# A nanobody against an ASCH domain-containing protein

The target is an ASCH domain-containing protein from Xanthomonadaceae.

Target sequence: MNLETPLLGFTNPQFHTGRNTSVRRGDRWHEAAQAHIEQGAGRYSEPLPLLTELRRFDTLTPADLRDEHDPACRTPEGLLAVMQRLYPGFQADETVTLVHFQWMPST

Starting nanobody, numbered sequentially along the chain: EVQLVESGGGLVQPGGSLRLSCAASGGTDSRYLMGWFRQAPGKEREFVAAIKSDNGKTAYADSVKGRFTISADNSKNTAYLQMNSLKPEDTAVYYCAKLSPTSPTDWGQGTLVTVSS

Here is the predicted structure of the unmutated complex.
Amino acid sequence: MNLETPLLGFTNPQFHTGRNTSVRRGDRWHEAAQAHIEQGAGRYSEPLPLLTELRRFDTLTPADLRDEHDPACRTPEGLLAVMQRLYPGFQADETVTLVHFQWMPST
Amino acid sequence: EVQLVESGGGLVQPGGSLRLSCAASGGTDSRYLMGWFRQAPGKEREFVAAIKSDNGKTAYADSVKGRFTISADNSKNTAYLQMNSLKPEDTAVYYCAKLSPTSPTDWGQGTLVTVSS
């Protein structure tokens, strides 16, 4: 059985240098060790290691979201709005996975 | 605050081997990632290898896969990078990194690896 490196998809794949955080519904990403990071236009990174943590959404603070790649998602209120747009029916008491990765842009 | 101490760099012939170590002290998270990034002259820092503290799963850059092996001794908070079949293209400063859920990425001071005949 072959394991395939998954793709961490982004609608707006803009990242800052250093640690980035992306919040995903549920626990599907919790066990992933690495992923390709989507960069847009059919491009993606080499595999990057992931660090994941399982949380209830309603426990998140602005400090937890400081490294979110999307500025709109760096507050719990902003993130909730984005999550509800992406996931119809998303509720604030749901489990989410915080996915952290180290981004090093090329020259 | 986390402190990372790297060791094991040096000068080696092509085809040779080196073993890097990175010892971490400080930090309170039981779940974290330890690994290496490298920076060659005139290039940006790039990912090399990483290992998760909780389940031992590993990740490797395509350029080192099959030649480098990362391992960890979690009781000592230490990661090891065995580098085999070294090439001149592997010449770089190797930086240990620790990625934690609760803090920004921590970096070591760097250790120079030179692969030259």
């Amino acid at each position: 059985m072959n394991l395939e490196t998954p793709l961490l998809g982004f609608t707006n794949p803009q990242f800052h240098t250093g640690r980035n955080t992306s919040v995903r519904r549920g626990d599907r990403w919790h066990e992933a060790a690495q992923a390709h990071i989507e960069q847009g236009a059919g491009r993606y990174s080499e595999p990057l290691p992931l660090l994941t943590e399982l949380r209830r959404f309603d426990t998140l603070t602005p400090a937890d979201l400081r490294d979110e790649h999307d500025p709109a998602c760096r507050t719990p209120e902003g993130l909730l709005a984005v999550m509800q747009r992406l996931y119809p029916g998303f509720q604030a008491d749901e489990t989410v996975t915080l996915v952290h990765f180290q981004w090093m842009p090329s020259t | 605050e986390v402190q990372l101490v790297e060791s094991g760099g040096g000068l080696v012939q092509p085809g040779g081997s080196l073993r890097l170590s990175c010892a971490a002290s400080g930090g309170t998270d039981s779940r974290y990632l330890m690994g290496w990034f490298r920076q060659a002259p005139g290039k940006e820092r790039e990912f090399v290898a990483a290992i998760k503290s909780d389940n031992g799963k590993t990740a490797y850059a395509d350029s080192v896969k099959g030649r480098f092996t990362i391992s960890a001794d979690n009781s000592k908070n230490t990661a090891y990078l065995q580098m085999n079949s070294l090439k001149p293209e592997d010449t770089a400063v190797y930086y240990c990194a620790k990625l934690s859920p609760t803090s920004p990425t921590d970096w070591g001071q760097g250790t120079l690896v030179t692969v030259s005949s």

All structures and binding effects here are computed, not measured, and they may be mistaken.

## CDR3 and CDR2 contacts

The first variant swaps the nanobody's Ser100 to Thr in CDR3, and it ranks lower than the starting design. Ser100 hydrogen-bonds to target Arg19 through its backbone. Threonine could in principle do the same, but the variant cannot be placed reliably on the target. Its extra methyl may disturb the loop. The starting design remains the template.

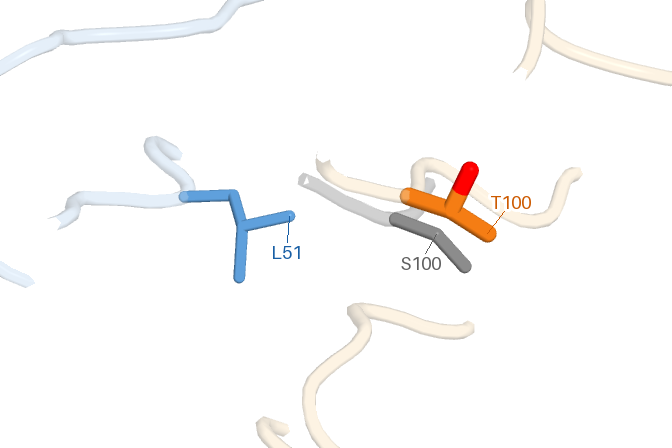
Ser100 to Thr near target Leu51, with the old side chain in gray, the new one in orange and target residues in blue. Each close-up shows one of several predicted models, with close polar atoms joined by dashes; the discussion ignores those that don't recur across predictions.

Lys52 to Gln, in CDR2, is expected to give a stronger binder. The lysine rests against target Ala33, whereas the glutamine lies against target Leu51, and the backbone of nanobody Tyr60 gains a hydrogen bond to target Gln34. A shorter, neutral side chain probably settles more easily beside a leucine. This variant becomes the template.

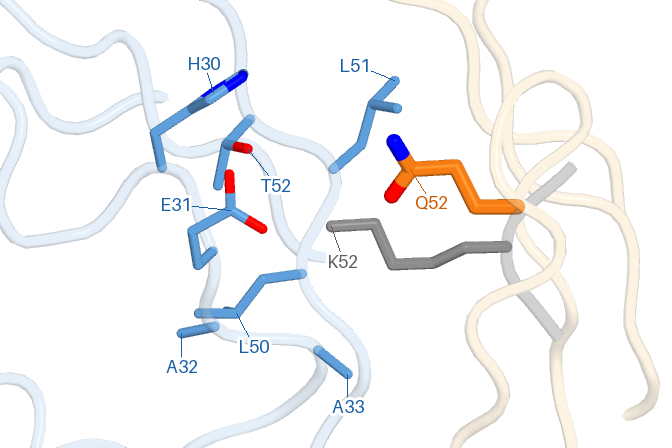
Lys52 to Gln, with target His30 through Ala33 and Leu50 through Thr52.

With Pro101 to Phe in CDR3, the design ranks lower. The proline touches target Leu51 and Glu53, and its backbone bonds to target Arg19. Phenylalanine keeps all this and also reaches target Thr52 and His100. However, nanobody Ser103 loses its backbone bond to Arg19, and nanobody Glu44 leaves target Thr107. The proline ring may help shape the loop in a way that extra contact cannot replace.

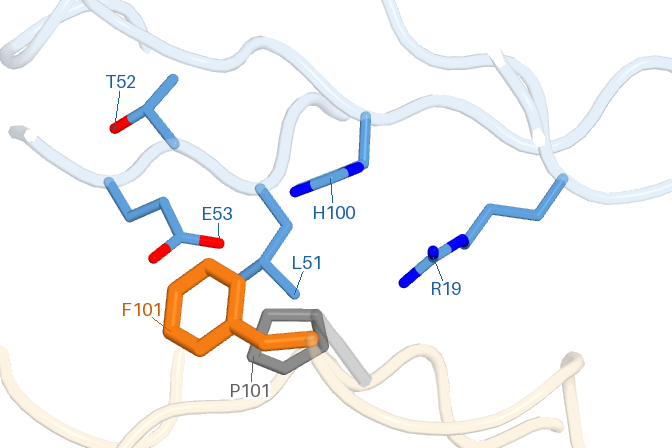
Pro101 to Phe among target Arg19, Leu51, Thr52, Glu53 and His100.

Combining Pro101 to Ser with Thr105 to Tyr is predicted to be harmful. Serine retains the backbone bond to target Arg19 but gives up the contacts with Leu51 and Glu53. Tyrosine still leans on target Gln102, though without the threonine's hydrogen bond. Nanobody Phe37 also leaves Gln102, and Ser103 loses its bond to Arg19, while Lys57 gains contact with target Glu31. Either swap could account for the decline.

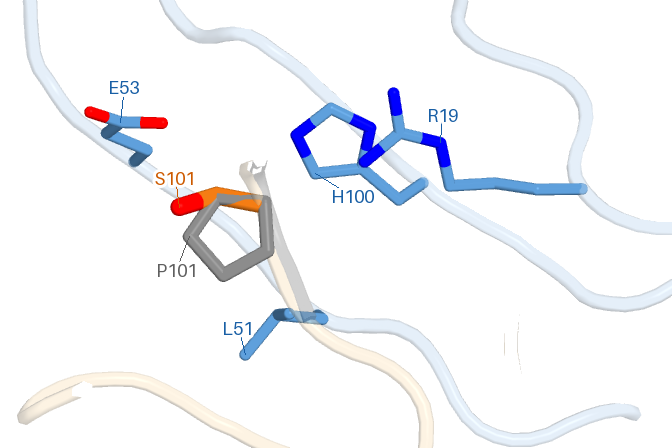
Pro101 to Ser, with target Arg19, Leu51, Glu53 and His100.

Ala59 to Val in CDR2, together with Pro101 to Asp, ranks far lower. The alanine fits against target Gln34 and Pro49 in the template, but the variant has no trustworthy bound arrangement. Valine might crowd that spot, or aspartate might be repelled by target Glu53. The pair does not tell us which matters.

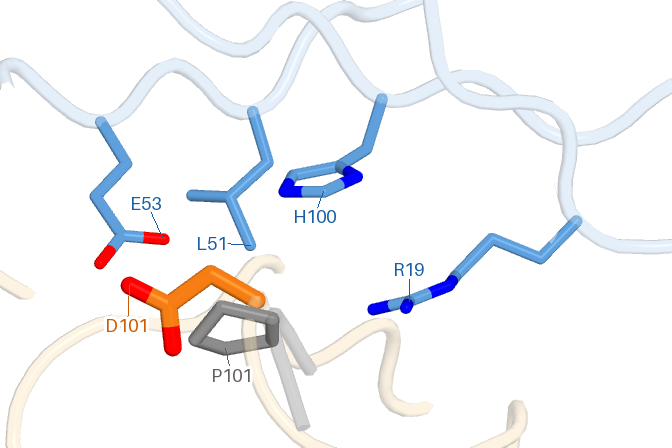
Pro101 to Asp, with target Arg19, Leu51, Glu53 and His100.

## The surface around target Pro49 and Leu51

A much weaker binder is expected from Leu99 to Thr in CDR3. The leucine lies across target Arg19, Leu51 and His100, and with threonine the prediction no longer settles on a binding position. A short, partly polar side chain probably cannot cover this patch.

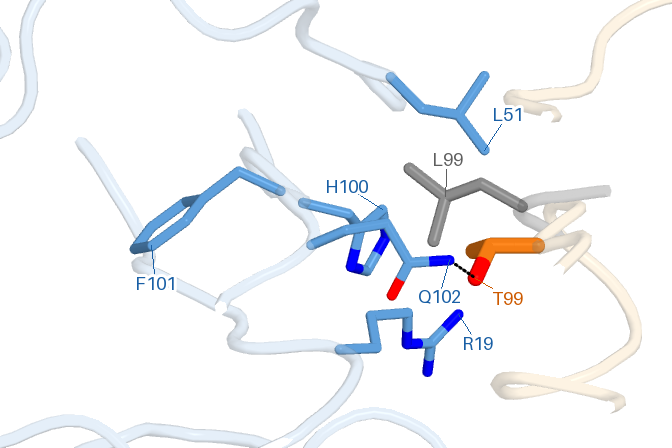
Leu99 to Thr facing target Arg19, Leu51, His100, Phe101 and Gln102.

Ala50 to Ile, in CDR2, is predicted to be very harmful. The alanine's methyl sits directly against target Pro49, and the isoleucine variant yields no dependable complex. The likely reason is space, since a branched side chain would hold apart surfaces that alanine lets meet.

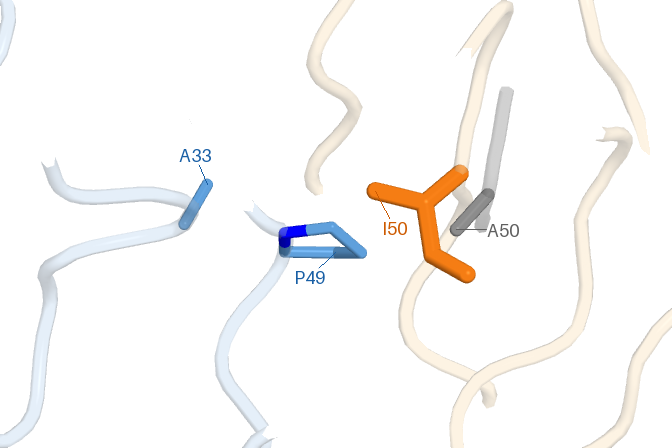
Ala50 to Ile beside target Ala33 and Pro49.

The variant carrying Leu33 to Pro in CDR1 and Pro101 to Ile ranks far below the template. Leu33 normally covers target Pro49, Leu50 and Leu51, while Pro101 meets Leu51 from CDR3. The variant's placement is too uncertain to read contacts from. Proline at 33 would shorten the side chain and could distort the backbone, but the swap at 101 may contribute too.

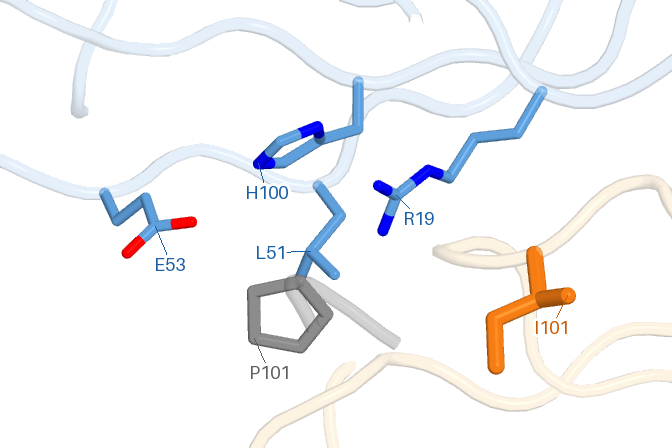
Pro101 to Ile, laid onto the template's pose, with target Arg19, Leu51, Glu53 and His100.

## CDR3 against the target's strands

Leu99 to Tyr paired with Ser103 to Lys is expected to bind more weakly. Tyrosine keeps contact with target Leu51, reaches Phe101 and Gln102, and hydrogen-bonds to the Gln102 backbone, but it leaves Arg19 and His100. Lys103 only grazes target Arg19 and Arg66, unpromising neighbors for a positive charge, and lacks the serine's backbone bond to Arg19. Nanobody Leu33 also slips off target Leu50.

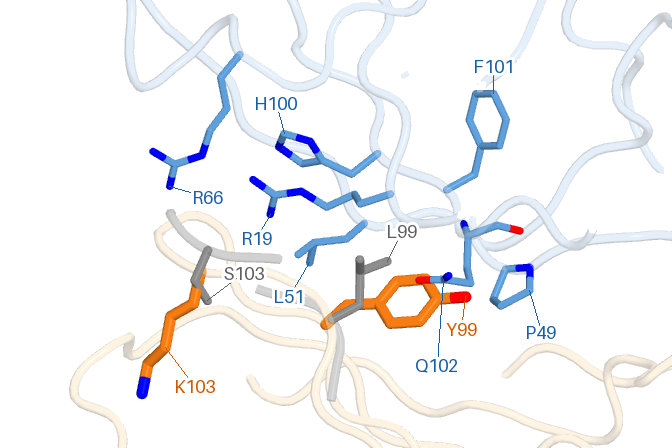
Leu99 to Tyr and Ser103 to Lys, with target Arg19, Pro49, Leu51, Arg66 and His100 through Gln102.

On its own, Leu99 to Tyr also ranks lower, so the lysine is not needed to explain a decline. Here the tyrosine bonds to the backbone of target Pro49 and touches Leu51 and Gln102, again leaving Arg19 and His100. Nanobody Asp62 gains a bond to target Asn2, but Leu33 loses target Leu50 and Ser103 loses its bond to Arg19. The rigid ring seems to fit only by displacing its neighbors.

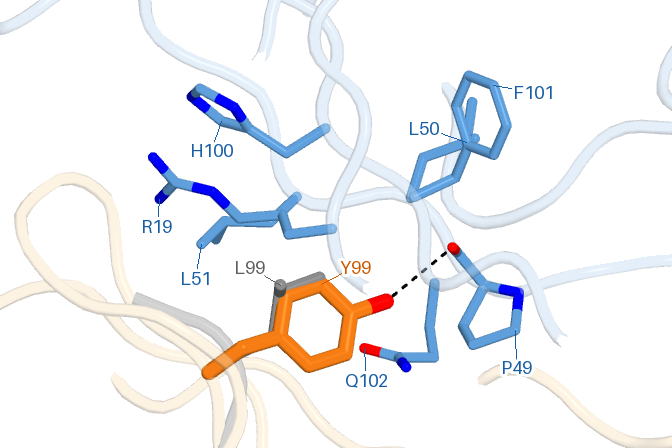
Leu99 to Tyr, with target Arg19, Pro49 through Leu51 and His100 through Gln102.

Arg31 to Ile in CDR1, with Leu99 to Met, is expected to make a much stronger binder. Isoleucine gives up the arginine's hydrogen bonds to target Thr52 and only brushes Leu51 and Thr52. Methionine keeps the leucine's contacts with target Arg19, Leu51 and His100 and extends to Phe101 and Gln102, as a flexible nonpolar chain can.

CDR2 rearranges as well. Nanobody Gln52 now bonds to the backbone of target Thr52, and Lys57 trades its salt bridge and backbone bond with target Glu31 for bonds to the His30 and Ala32 backbones. Nanobody Ser103 loses its bond to Arg19. Methionine may fill the patch better, and removing the arginine may free Thr52 for CDR2, but neither swap can be credited alone. Both are carried into the new template.

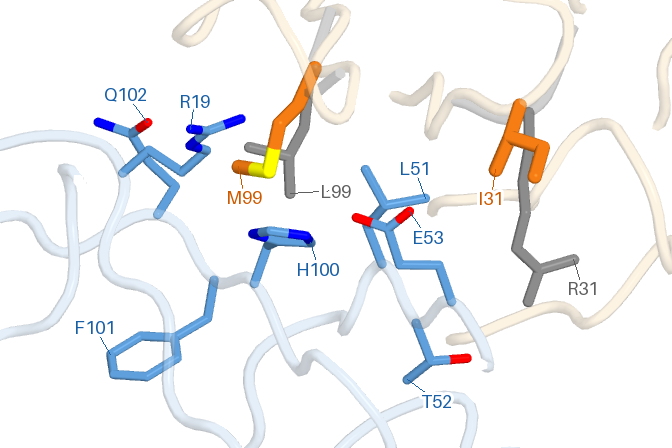
Leu99 to Met and Arg31 to Ile, with target Arg19, Leu51 through Glu53 and His100 through Gln102.

## Side chains flanking target Leu51

Reverting Gln52 to Lys ranks far lower. Lysine does hydrogen-bond to target Thr52, but it loses the glutamine's bond to that residue's backbone and its contact with Leu51. Nanobody Lys57 returns from the target's His30 and Ala32 backbones to that of Glu31, and nanobody Leu33 loses target Leu50. Glutamine is thus preferred to lysine in both settings, perhaps because it lies against Leu51.

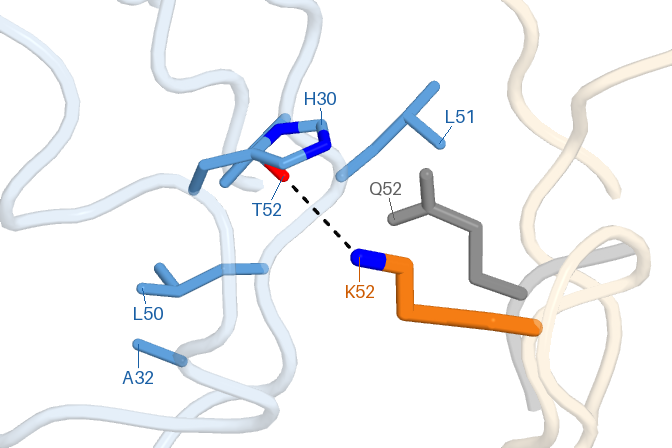
Gln52 to Lys, with target His30, Ala32, Leu50, Leu51 and Thr52.

Met99 to Ser is predicted to do substantial harm. Where methionine spans target Arg19, Leu51 and His100 through Gln102, serine hardly reaches Arg19 and Leu51. Nanobody Pro101 also loses its contact with Leu51, and Thr105 no longer rests against Gln102. Taken with threonine and tyrosine, this suggests that position 99 needs nonpolar reach without a bulky ring.

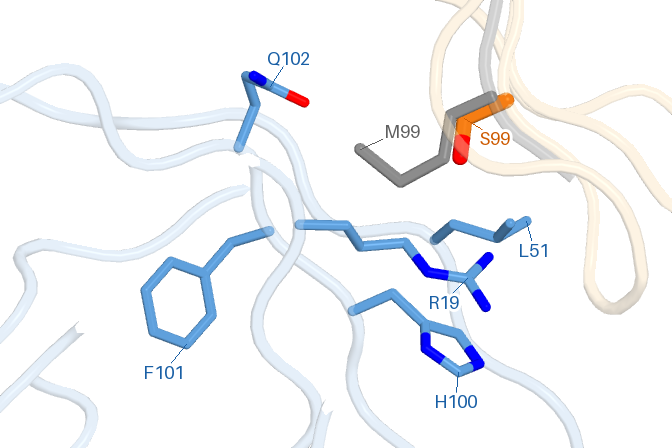
Met99 to Ser facing target Arg19, Leu51, His100, Phe101 and Gln102.

Swapping Leu33 to Asp and Ser103 to Gly should, by prediction, give a far weaker binder. No credible complex emerges. Aspartate would put a charge against target Pro49, Leu50 and Leu51, while Ser103 only skims target Arg19 and Arg66 in this template. That makes the aspartate the likelier cause, although glycine could also loosen CDR3.

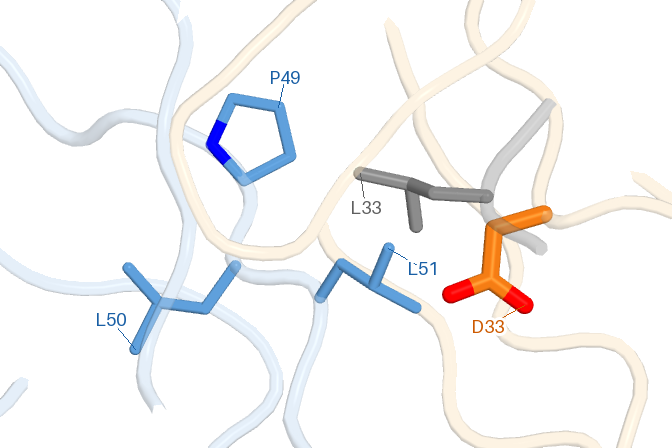
Leu33 to Asp, laid onto the template's pose, with target Pro49, Leu50 and Leu51.

## The flanks of the interface

Thr105 to His, in CDR3, ranks much lower. Histidine keeps a hydrogen bond to target Gln102 but loses the threonine's close fit against it. Nanobody Pro104 gains contact with target Arg19 and a backbone bond to Gln102, while the framework pays: Glu44 loses its bonds to target Thr107, and Phe47 leaves target Leu48. The larger ring may shift how the whole nanobody sits.

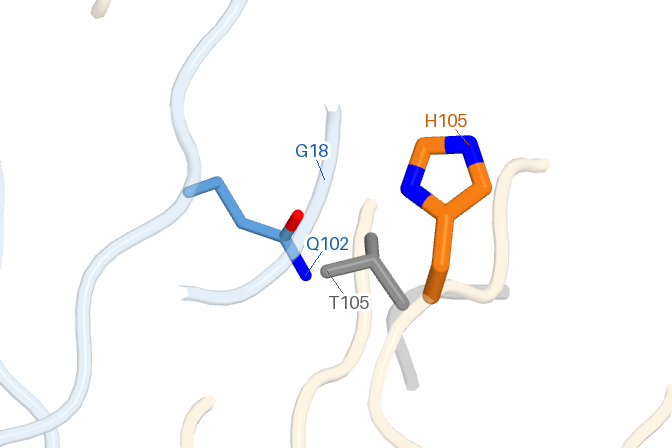
Thr105 to His, with target Gly18 and Gln102.

Together, Leu33 to Phe and Ala59 to Thr are predicted to be strongly harmful. Phenylalanine touches only Pro49 of the target's Pro49 to Leu51 stretch. Threonine leaves target Ala33 but bonds to Gln34 and adds Pro47 and Leu48, and nanobody Asp62 engages target Glu46. Meanwhile nanobody Gln52 abandons target Leu51 and Thr52 for the Leu50 backbone, and Glu44 loses its bond to the target Thr107 backbone. The new contacts apparently cannot repay those lost around Leu51, though the effects of the two swaps cannot be separated.

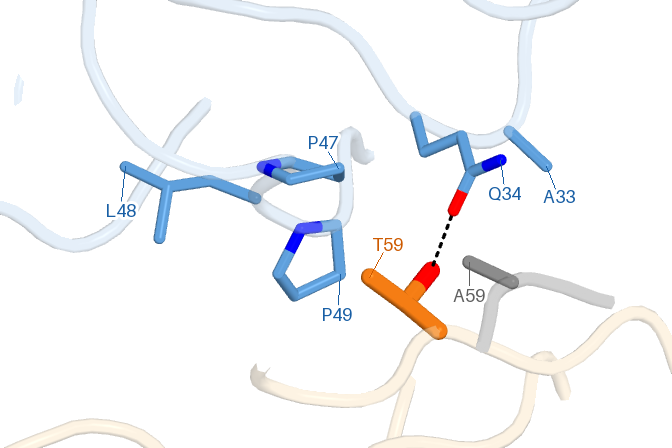
Ala59 to Thr among target Ala33, Gln34, Pro47, Leu48 and Pro49.

A variant with Gln52 to Asn and Pro104 to Asp is expected to be a weaker binder. Asparagine, one carbon shorter, scarcely meets target Leu51 and misses the Thr52 backbone. Aspartate, like the proline, only grazes target Arg66 and forms no salt bridge. Nanobody Lys57 trades target His30 for Glu31 and Ser103 regains its bond to Arg19, but Glu44 loses target Thr107. Lost reach at 52 is a plausible cause, though it is not isolated.

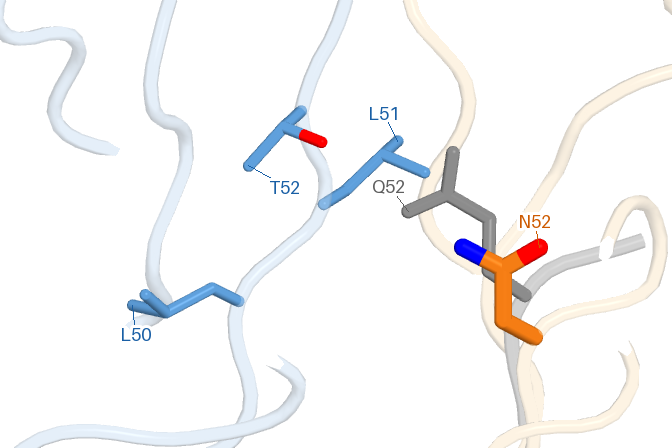
Gln52 to Asn beside target Leu50, Leu51 and Thr52.

Lys57 to Asp, in CDR2, ranks far lower. The lysine runs along target Glu31, Ala32 and Ala33 and hydrogen-bonds to Thr52 and the His30 and Ala32 backbones. Aspartate makes only glancing contact with Glu31 and Ala33. Nanobody Gln52 also loses its bond to Thr52, Ala59 leaves Ala33, and Met99 leaves Gln102. A short acid cannot donate those hydrogen bonds and is probably repelled by Glu31.

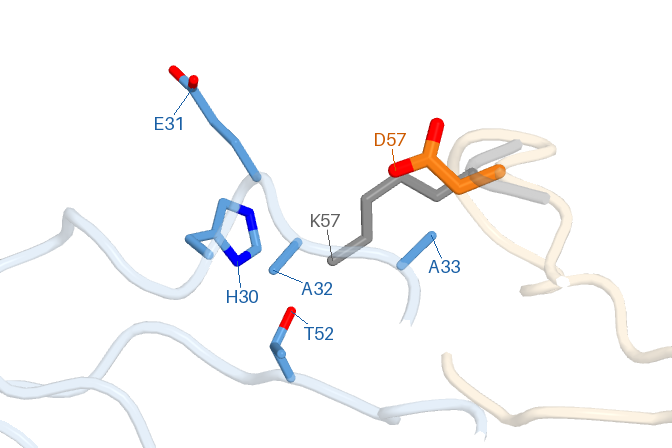
Lys57 to Asp, with target His30 through Ala33 and Thr52.

## What the target wants from a binder

The best design carries Arg31 to Ile, Lys52 to Gln and Leu99 to Met. It ranks far above the start, and its interface is predicted with confidence.

Its sequence: EVQLVESGGGLVQPGGSLRLSCAASGGTDSIYLMGWFRQAPGKEREFVAAIQSDNGKTAYADSVKGRFTISADNSKNTAYLQMNSLKPEDTAVYYCAKMSPTSPTDWGQGTLVTVSS

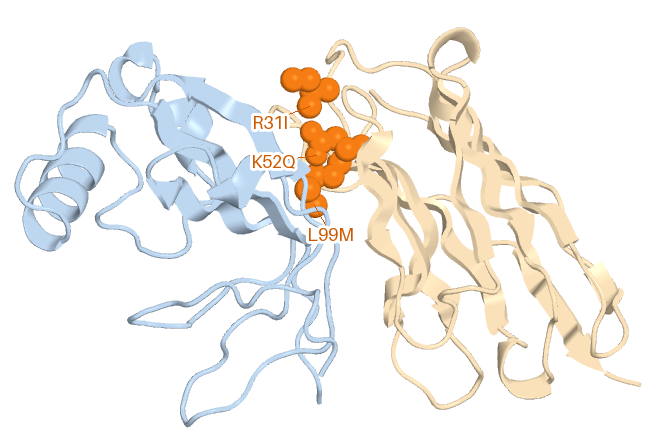
The final complex, with the target in pale blue, the nanobody in pale orange and the side chains that differ from the start as orange spheres.

The predictions favor closely fitted nonpolar cover over target Pro49 to Leu51 and the adjacent His100 to Gln102. On the nanobody, that means leucine at 33, a small alanine at 50, and a flexible nonpolar chain at 99, with methionine best when accompanied by Ile31. Framework Phe37, Arg45, Phe47 and Trp107 extend the contact over target Leu48, Pro49, Gln102 and Met104, and Glu44 bonds to target Thr107, though none was varied.

Around this core, they favor glutamine at 52 to reach target Leu51 and the Thr52 backbone, and a long, positive donor at 57 for the target's His30 to Ala32 backbone. CDR3 does best keeping Ser100 and Pro101, whose backbones hold target Arg19, and a compact Thr105 against Gln102.

The predictions disfavor bulk at 50, short polar residues at 99, an acid at 57, lysine at 52, and aromatic rings at 99, 101 or 105. Replacing Leu33 or enlarging Ala59 also looks unpromising, although those swaps appear only in pairs. An added contact or hydrogen bond is not expected to help if it unseats the residues around it.